The starting design was a 75-residue minibinder that laid its first helix against a DUF7344 domain-containing protein from Halobacteria, with its second and third helices each contributing a tyrosine.

Target sequence: MNRTDAFRVLASADRQLILHELVTADGPLAVETLSRHVAMRRHRLPPETVSDEQIERAQVRLVHQHFQILLERELVTVDWDRNEVALADTPALETLLDAATELDQWPPDDMPNYSEHESDHNRQAGLTD

Starting binder: QPPDYVPPPKLLYEAGLEFLRRVQERGGRISEEEAERIYEEILFEKYIREEGLSPETARRRAREFAEDYFRNLRQ

Computed backbone of the complex, before any changes:
């Protein structure tokens, strides 16, 4: 994967959120958990307010649009017995993460991570669109 | 042309996961034509079993949705 391809992957808020969730977890995430977190951050909603419909829509997008691209580019792997996704240990991932560090705001900082207490960072301004 | 039937989101999610699993089991060495057929068959089976569609309706809707999905991927 070349640098231009890396920026094409990063040109999606959903894909930036997916990749950031996986980097932060530093390990596998269940597809359902990842989808819920992407939905919360994409819609700027706290966990208790995100609807099942929003989660289901995020699940469909991840599987039909994003995972196909991420798997094809060898950026992620999936454990099909557990339905868990993790970052791949590949040169393609290294190229992608290097490209991401050149963005002013990666992930988009108007889509805060609503994980618990210690990393409540909703002060970042961000990219949408 | 979008399809005239949109499956329930949960059905579509499960179909997509199963499709990706089958593609990855083959090391990604499935042609686009084979991939489209696999996805259509997964939808067809789910439409019959989970939505109770007739075989004729299930085949038509599965084909339409799979064709539309792969057409949009090529853009």
């Amino acid at each position: 994967m070349n640098r231009t391809d890396a920026f094409r992957v990063l040109a999606s808020a959903d894909r930036q959120l997916i990749l950031h969730e996986l980097v932060t977890a530093d390990g596998p995430l269940a597809v359902e958990t990842l989808s819920r977190h992407v939905a919360m951050r994409r819609h700027r909603l706290p966990p208790e307010t995100v609807s099942d419909e929003q989660i289901e829509r995020a699940q469909v997008r991840l599987v039909h649009q994003h995972f196909q691209i991420l798997l094809e580019r060898e950026l992620v792997t999936v454990d099909w017995d557990r339905n868990e996704v993790a970052l791949a240990d590949t040169p393609a991932l290294e190229t992608l993460l290097d490209a991401a560090t050149e963005l002013d705001q990666w992930p988009p900082d108007d889509m805060p991570n609503y994980s618990e207490h210690e990393s409540d960072h909703n002060r970042q301004a961000g990219l949408t669109d | 042309q979008p399809p005239d039937y949109v499956p329930p989101p949960k059905l579509l999610y499960e179909a997509g996961l199963e499709f990706l699993r089958r593609v990855q089991e083959r090391g990604g060495r499935i042609s686009e034509e084979e991939a489209e057929r696999i996805y259509e068959e997964i939808l067809f089976e789910k439409y019959i079993r989970e939505e109770g569609l007739s075989p004729e309706t299930a085949r038509r809707r599965a084909r339409e949705f799979a064709e539309d999905y792969f057409r949009n991927l090529r853009q």

Along the binder's first helix, Leu12, Tyr13, Leu17 and Leu20 covered a largely hydrophobic target surface that included Val31, Val60, Val63, Phe67 and Leu71. Binder Leu20, Arg21 and Gln24 gathered around the target's Trp80, while the binder's Tyr39 and Tyr69 converged on target His64.

All structures here were predicted, and every binding outcome was computed from them rather than measured. Each trial edited the best design so far, called the template, and was compared with it.

Trial 1, L12N+Q24E, was predicted to bind far worse than the template. Binder Leu12 had rested on target Val60 and made a backbone hydrogen bond to His64, while Gln24 lay against Trp80. The variant could not be placed reliably on the target. Putting a polar amide and a negative charge against hydrophobic groups may have been costly, but the two effects could not be separated.

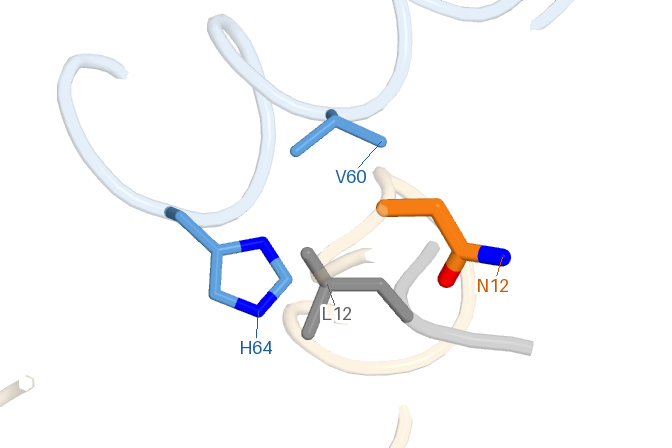
L12N near target Val60 and His64, overlaid on the template's pose, with the old side chain gray, the new one orange and target residues blue. Here and below, any dashes link polar atoms that lie close in one sampled model; the text follows the consensus of the predictions, so the two can differ.

In trial 2, P9K+Y69T had a much lower predicted affinity. Binder Pro9 had only grazed target Glu56 and Val60, whereas Tyr69 had packed against His64 and hydrogen-bonded to its backbone and to Gln68. Threonine is probably too short to do the same, though with two edits and no dependable pose, the cause stayed uncertain.

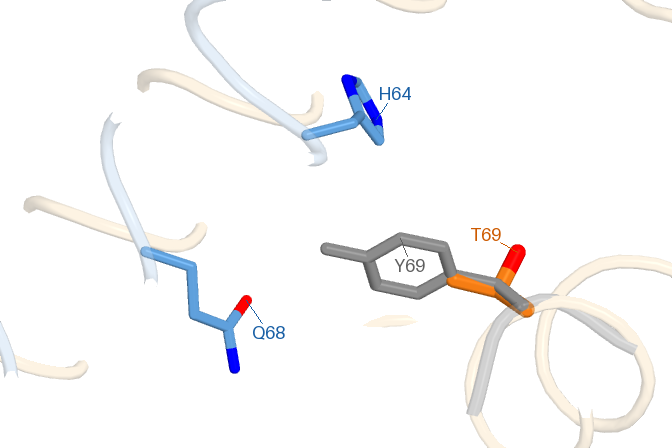
Y69T beside target His64 and Gln68, overlaid on the template's pose.

Trial 3, R21H+Y69F, weakened the modelled association. Binder His21 did not maintain arginine's contact with target Trp80. Phe69 still packed against His64 and also met Val60, but without a hydroxyl it lost both of tyrosine's hydrogen bonds. Binder Leu20 also came away from Val63. Either edit could have accounted for the decline.

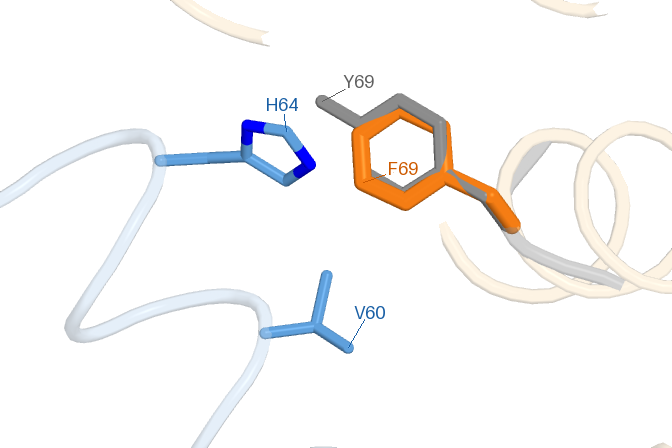
Y69F with target Val60 and His64, the old binder overlaid on the new pose.

In trial 4, Y13L+F19E was a large setback for predicted binding. The binder's Tyr13 had spanned target Val31, Gln59 and Val63, and Phe19 had just brushed Gln68. The pair removed two aromatic rings and added a charge to the binding helix. No trustworthy pose emerged to show which change mattered.

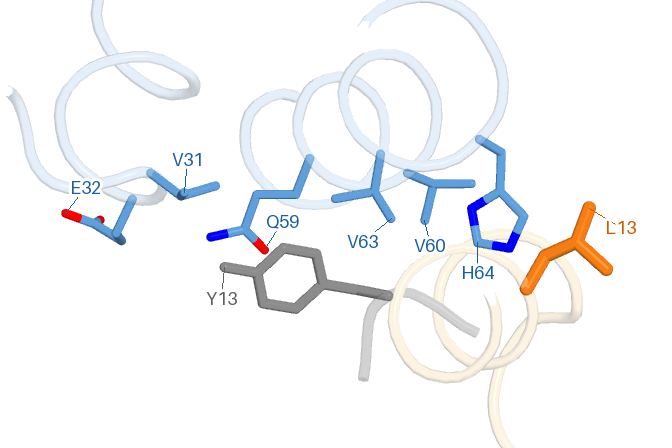
Y13L among target Val31, Gln59, Val60 and Val63, overlaid on the template's pose.

Trial 5, L12F+Q24E, was expected to bind far worse, again without a convincing pose. This time binder position 12 stayed hydrophobic, although a ring might have crowded the spot where leucine met target Val60. Since trials 1 and 5 shared Q24E, the glutamate was a common suspect, and neither showed that Leu12 was irreplaceable.

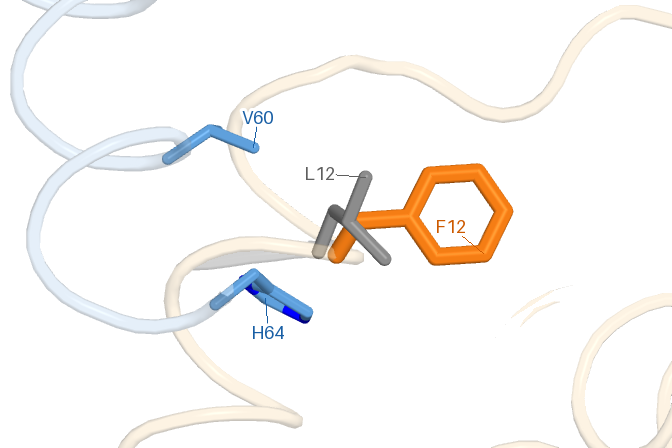
L12F near target Val60 and His64, overlaid on the template's pose.

In trial 6, Q24Y had a higher predicted affinity and became the template. Where glutamine had leaned on target Trp80, the binder's new Tyr24 packed against Leu71 and Glu72. A broad ring suits a leucine and the carbon stem of a glutamate, and this packing apparently outweighed the loss of the hydrogen bond from binder Tyr69 to target Gln68.

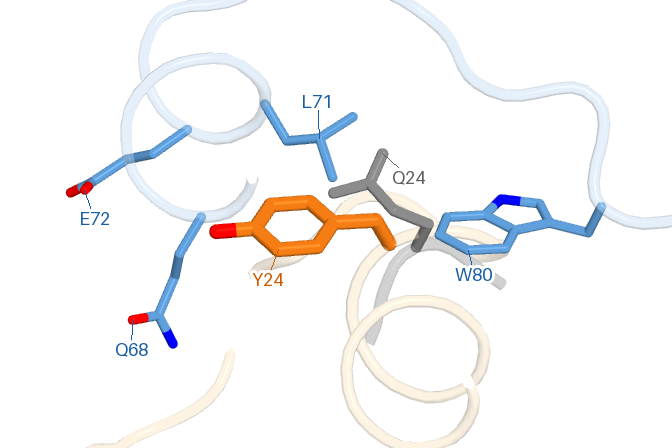
Q24Y with target Gln68, Leu71, Glu72 and Trp80.

Trial 7, L20M+Y24W, greatly weakened the predicted association. Binder Leu20 had sat centrally among target Val63, Gln68, Leu71 and Trp80, with Tyr24 one helical turn away. Both replacements were hydrophobic, yet the binder found no reliable placement. Shape may have mattered here, since methionine lacks leucine's branch and tryptophan is bulkier than tyrosine, but neither edit was tested alone.

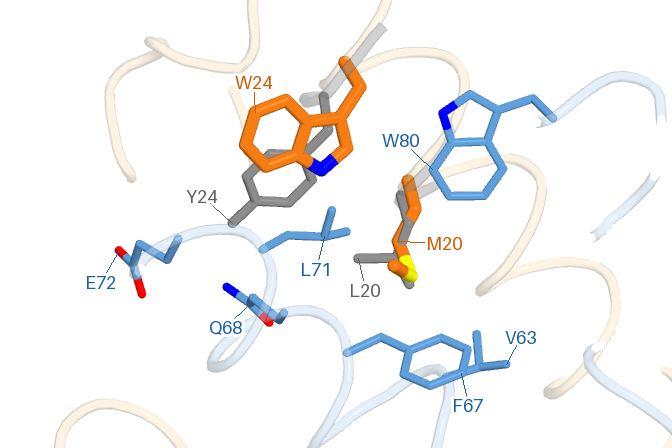
L20M+Y24W with target Val63, Phe67, Leu71, Glu72 and Trp80.

In trial 8, P9V was a major setback for modelled binding. Valine packed against target Glu56, which the binder's proline had only skimmed, while binder Leu20 lost its contact with Leu71. These small shifts did not readily explain so large a drop. Valine may have altered the start of the first helix, with consequences farther along it.

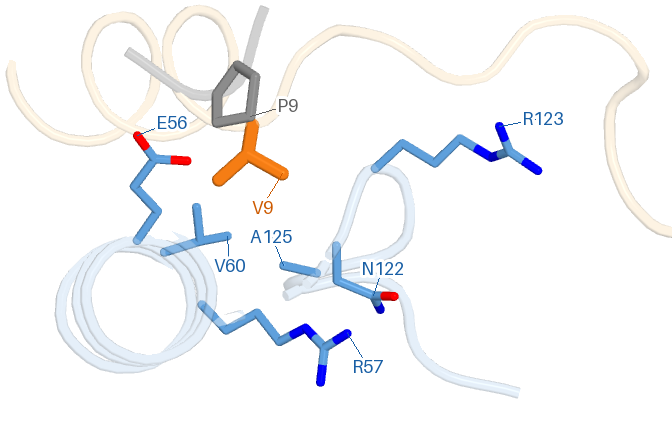
P9V near target Glu56, Arg57 and Val60.

Trial 9, R21K, was predicted to bind about as well as the template. The binder's lysine lay against target Trp80, just as arginine had. Both offer a long carbon chain and a positive tip, a good match for an aromatic face, so arginine's particular end group seemed dispensable. Like other ties, the edit was not carried forward.

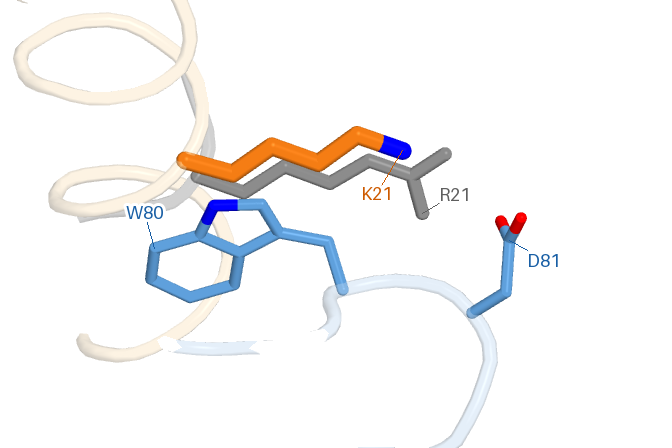
R21K beside target Trp80 and Asp81.

In trial 10, L17A had a similar predicted affinity to the template. Binder Leu17 had packed against target Val63, whereas alanine made only glancing contact with Val63 and Trp80. That so much side chain could go suggested that leucine had been contributing little. The template kept Leu17.

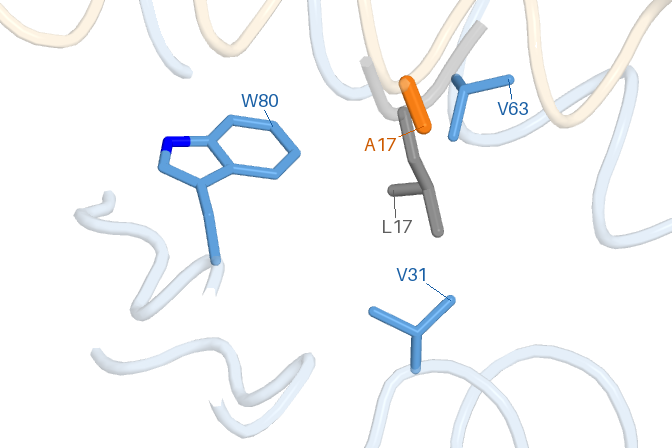
L17A with target Val31, Val63 and Trp80.

Trial 11, Y24E, weakened the predicted association. The binder's packing against target Leu71 and Glu72 disappeared, the glutamate found no lasting partner, and the binder adopted a different pose. Losing the ring and bringing a negative charge toward Glu72 were both plausible causes. This strengthened the suspicion around Q24E in trials 1 and 5.

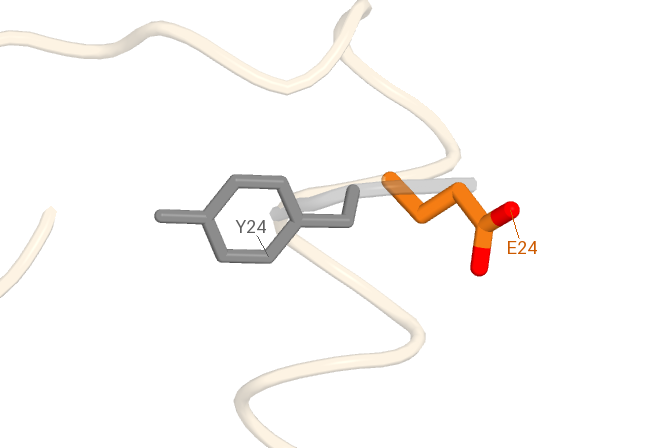
Y24E, with the old binder overlaid on the new pose and no target residue near enough to draw.

In trial 12, P9A+Y24E was a severe setback for computed binding. The pose changed, leaving binder Ala9 in faint contact with target Val31, Gln59, Val63, Trp80 and Asn83, away from proline's former neighbors. Glu24 again had no stable contact. The drop exceeded that for Y24E alone, suggesting that alanine added a cost, at least in this combination.

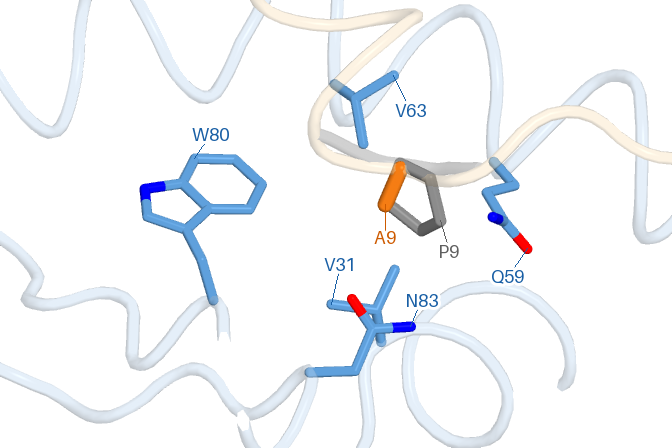
P9A near target Val31, Gln59, Val63, Trp80 and Asn83, the old binder overlaid on the new pose.

Trial 13, L17M+F19H, was predicted to bind better, and both edits entered the template. Binder Met17 kept leucine's contact with target Val63 and extended to Trp80 and Asn83. His19 made no persistent contact, where phenylalanine had lightly touched Gln68. Methionine's long, flexible chain offered the more visible explanation, filling space that leucine had not, but the credit belonged to the pair.

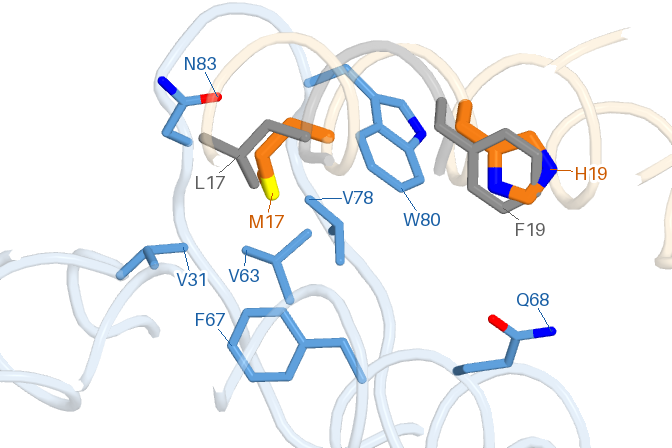
L17M+F19H with target Val63, Gln68, Trp80 and Asn83.

In trial 14, A35K had a higher predicted affinity and was carried forward. Ala35, on the binder's second helix, had made no regular contact with the target, but lysine reached Glu72 and formed a salt bridge. Binder Tyr24 also gained a hydrogen bond to Glu72, and binder Glu25 settled against Trp80. The gain likely came from giving that acidic target residue complementary partners.

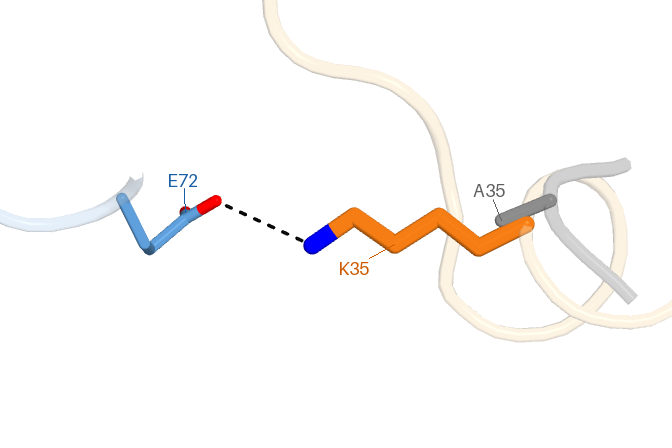
A35K with target Glu72.

Trial 15, Y13L+R29H, left the modelled association essentially unchanged, and the template stayed. Binder Leu13 held on to target Gln59 and Val63 but not Val31, and Met17 lost Asn83. Position 29, in a binder loop, stayed clear of the target with either side chain. Leucine's acceptability here pointed toward F19E as the trouble in trial 4, although the template had changed since then.

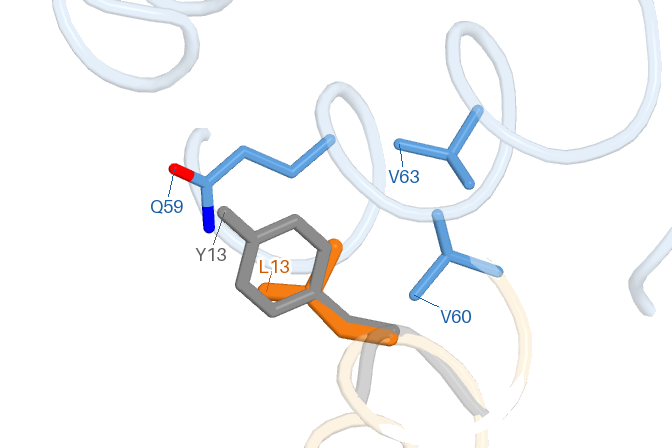
Y13L with target Gln59, Val60 and Val63, the old binder overlaid on the new pose.

In trial 16, Y13I was a neutral change for predicted binding and was not kept. The binder's isoleucine packed against target Gln59 and Val60, giving up tyrosine's contacts with Val31 and Val63. Binder Leu12 regained a backbone hydrogen bond to His64, while Met17 again lost Asn83. Position 13 seemed to need hydrophobic bulk more than a ring.

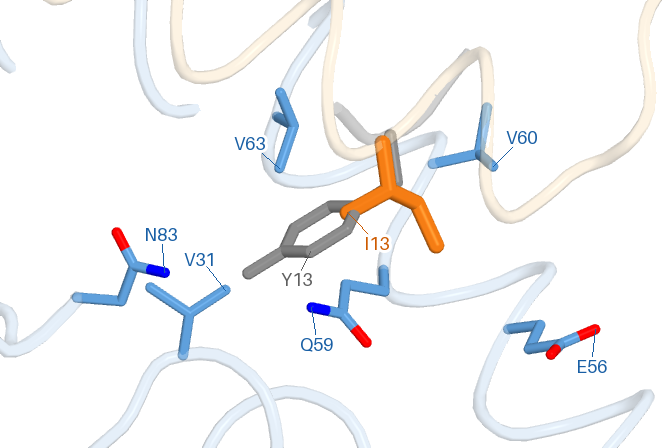
Y13I among target Val31, Gln59, Val60 and Val63.

Trial 17, R21G+E25L, was predicted to bind worse. Binder Leu25 preserved glutamate's packing against target Trp80, but Gly21 hardly touched the ring. Although binder Met17 picked up Phe67, Leu20 lost Leu71, and both Tyr24's hydrogen bond and Lys35's salt bridge to Glu72 vanished. Glycine removes a side chain and tends to loosen helices, which could explain the wider damage, but leucine's role was not isolated.

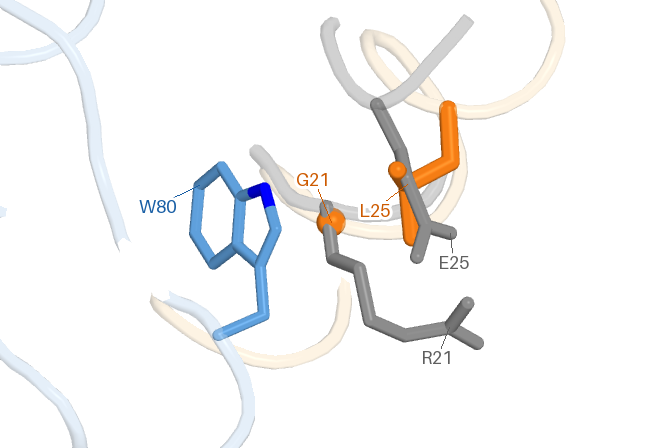
R21G+E25L beside target Trp80.

In trial 18, P9R had a predicted affinity similar to the template's and was not adopted. The binder's arginine formed a salt bridge with target Glu53 and packed against Glu56, Arg57 and Val60, far more than proline had done. However, it also brought its positive charge close to Arg57, which may have offset the gains. Proline was thus replaceable, though perhaps only by a residue offering something in return.

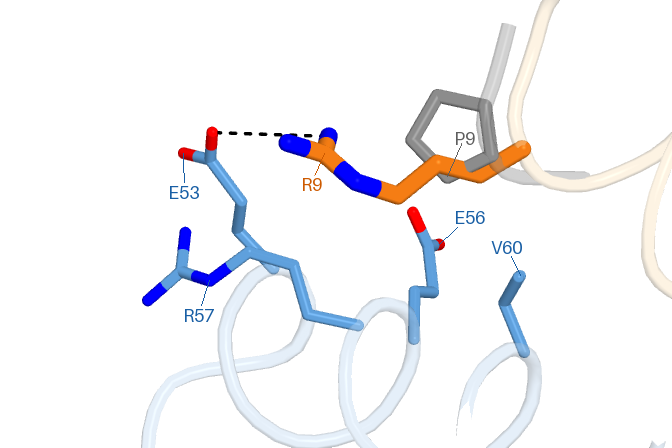
P9R with target Glu53, Glu56, Arg57 and Val60.

Trial 19, Y69N, weakened the computed association. Binder Tyr69 had packed against target His64 and hydrogen-bonded to its backbone, whereas asparagine scarcely reached it. An amide can make hydrogen bonds, but this one was probably too short. Together with the threonine and phenylalanine variants, each accompanied by another edit, this suggested a need for both tyrosine's reach and its hydroxyl.

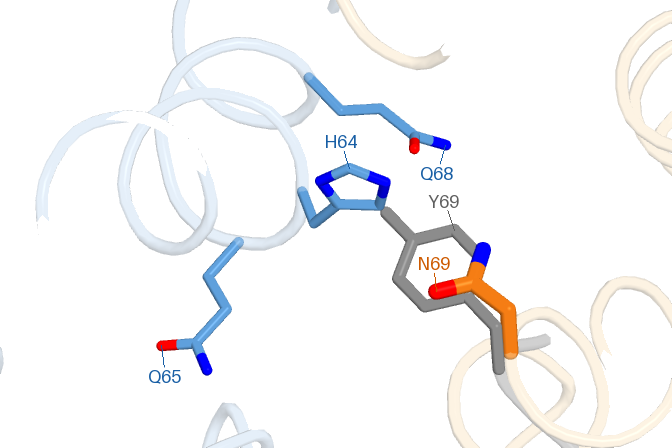
Y69N near target His64, Gln65 and Gln68.

The best design overall came from trial 14 and carried L17M+F19H+Q24Y+A35K. It was predicted to bind far better than the starting design, with a confidently modelled interface.

Final binder: QPPDYVPPPKLLYEAGMEHLRRVYERGGRISEEEKERIYEEILFEKYIREEGLSPETARRRAREFAEDYFRNLRQ

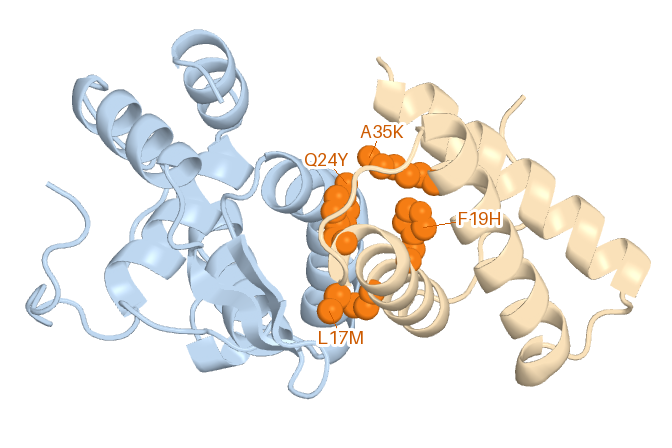
The final complex, with the target pale blue, the binder pale orange and side chains that differ from the start as orange spheres.

For this target, the predictions favored a hydrophobic helix face with well-placed polar partners around it. Binder Leu20 sat at the center, against target Val63, Phe67, Gln68, Leu71 and Trp80, and Leu12 covered Val60. Both looked worth keeping, though neither was edited alone. Position 13 accepted tyrosine, leucine or isoleucine. Methionine at 17, introduced with histidine at 19, reached toward target Trp80, which also took packing from binder Glu25 and a long, positive arginine or lysine at 21.

Two polar target residues completed the site. At Glu72, the models preferred a binder tyrosine at 24, which also covered Leu71, and a lysine at 35. At His64, they favored tyrosine at 69, alongside the unedited Tyr39, each supplying packing and a hydrogen bond.

The predictions argued most directly against glutamate at binder position 24, asparagine at 69 and valine at 9. Paired edits also counseled caution with glutamate at 19, glycine or histidine at 21, alanine or lysine at 9, and reshaping positions 20 and 24 together. Extra contacts alone did not guarantee better predicted binding, particularly when they brought like charges together.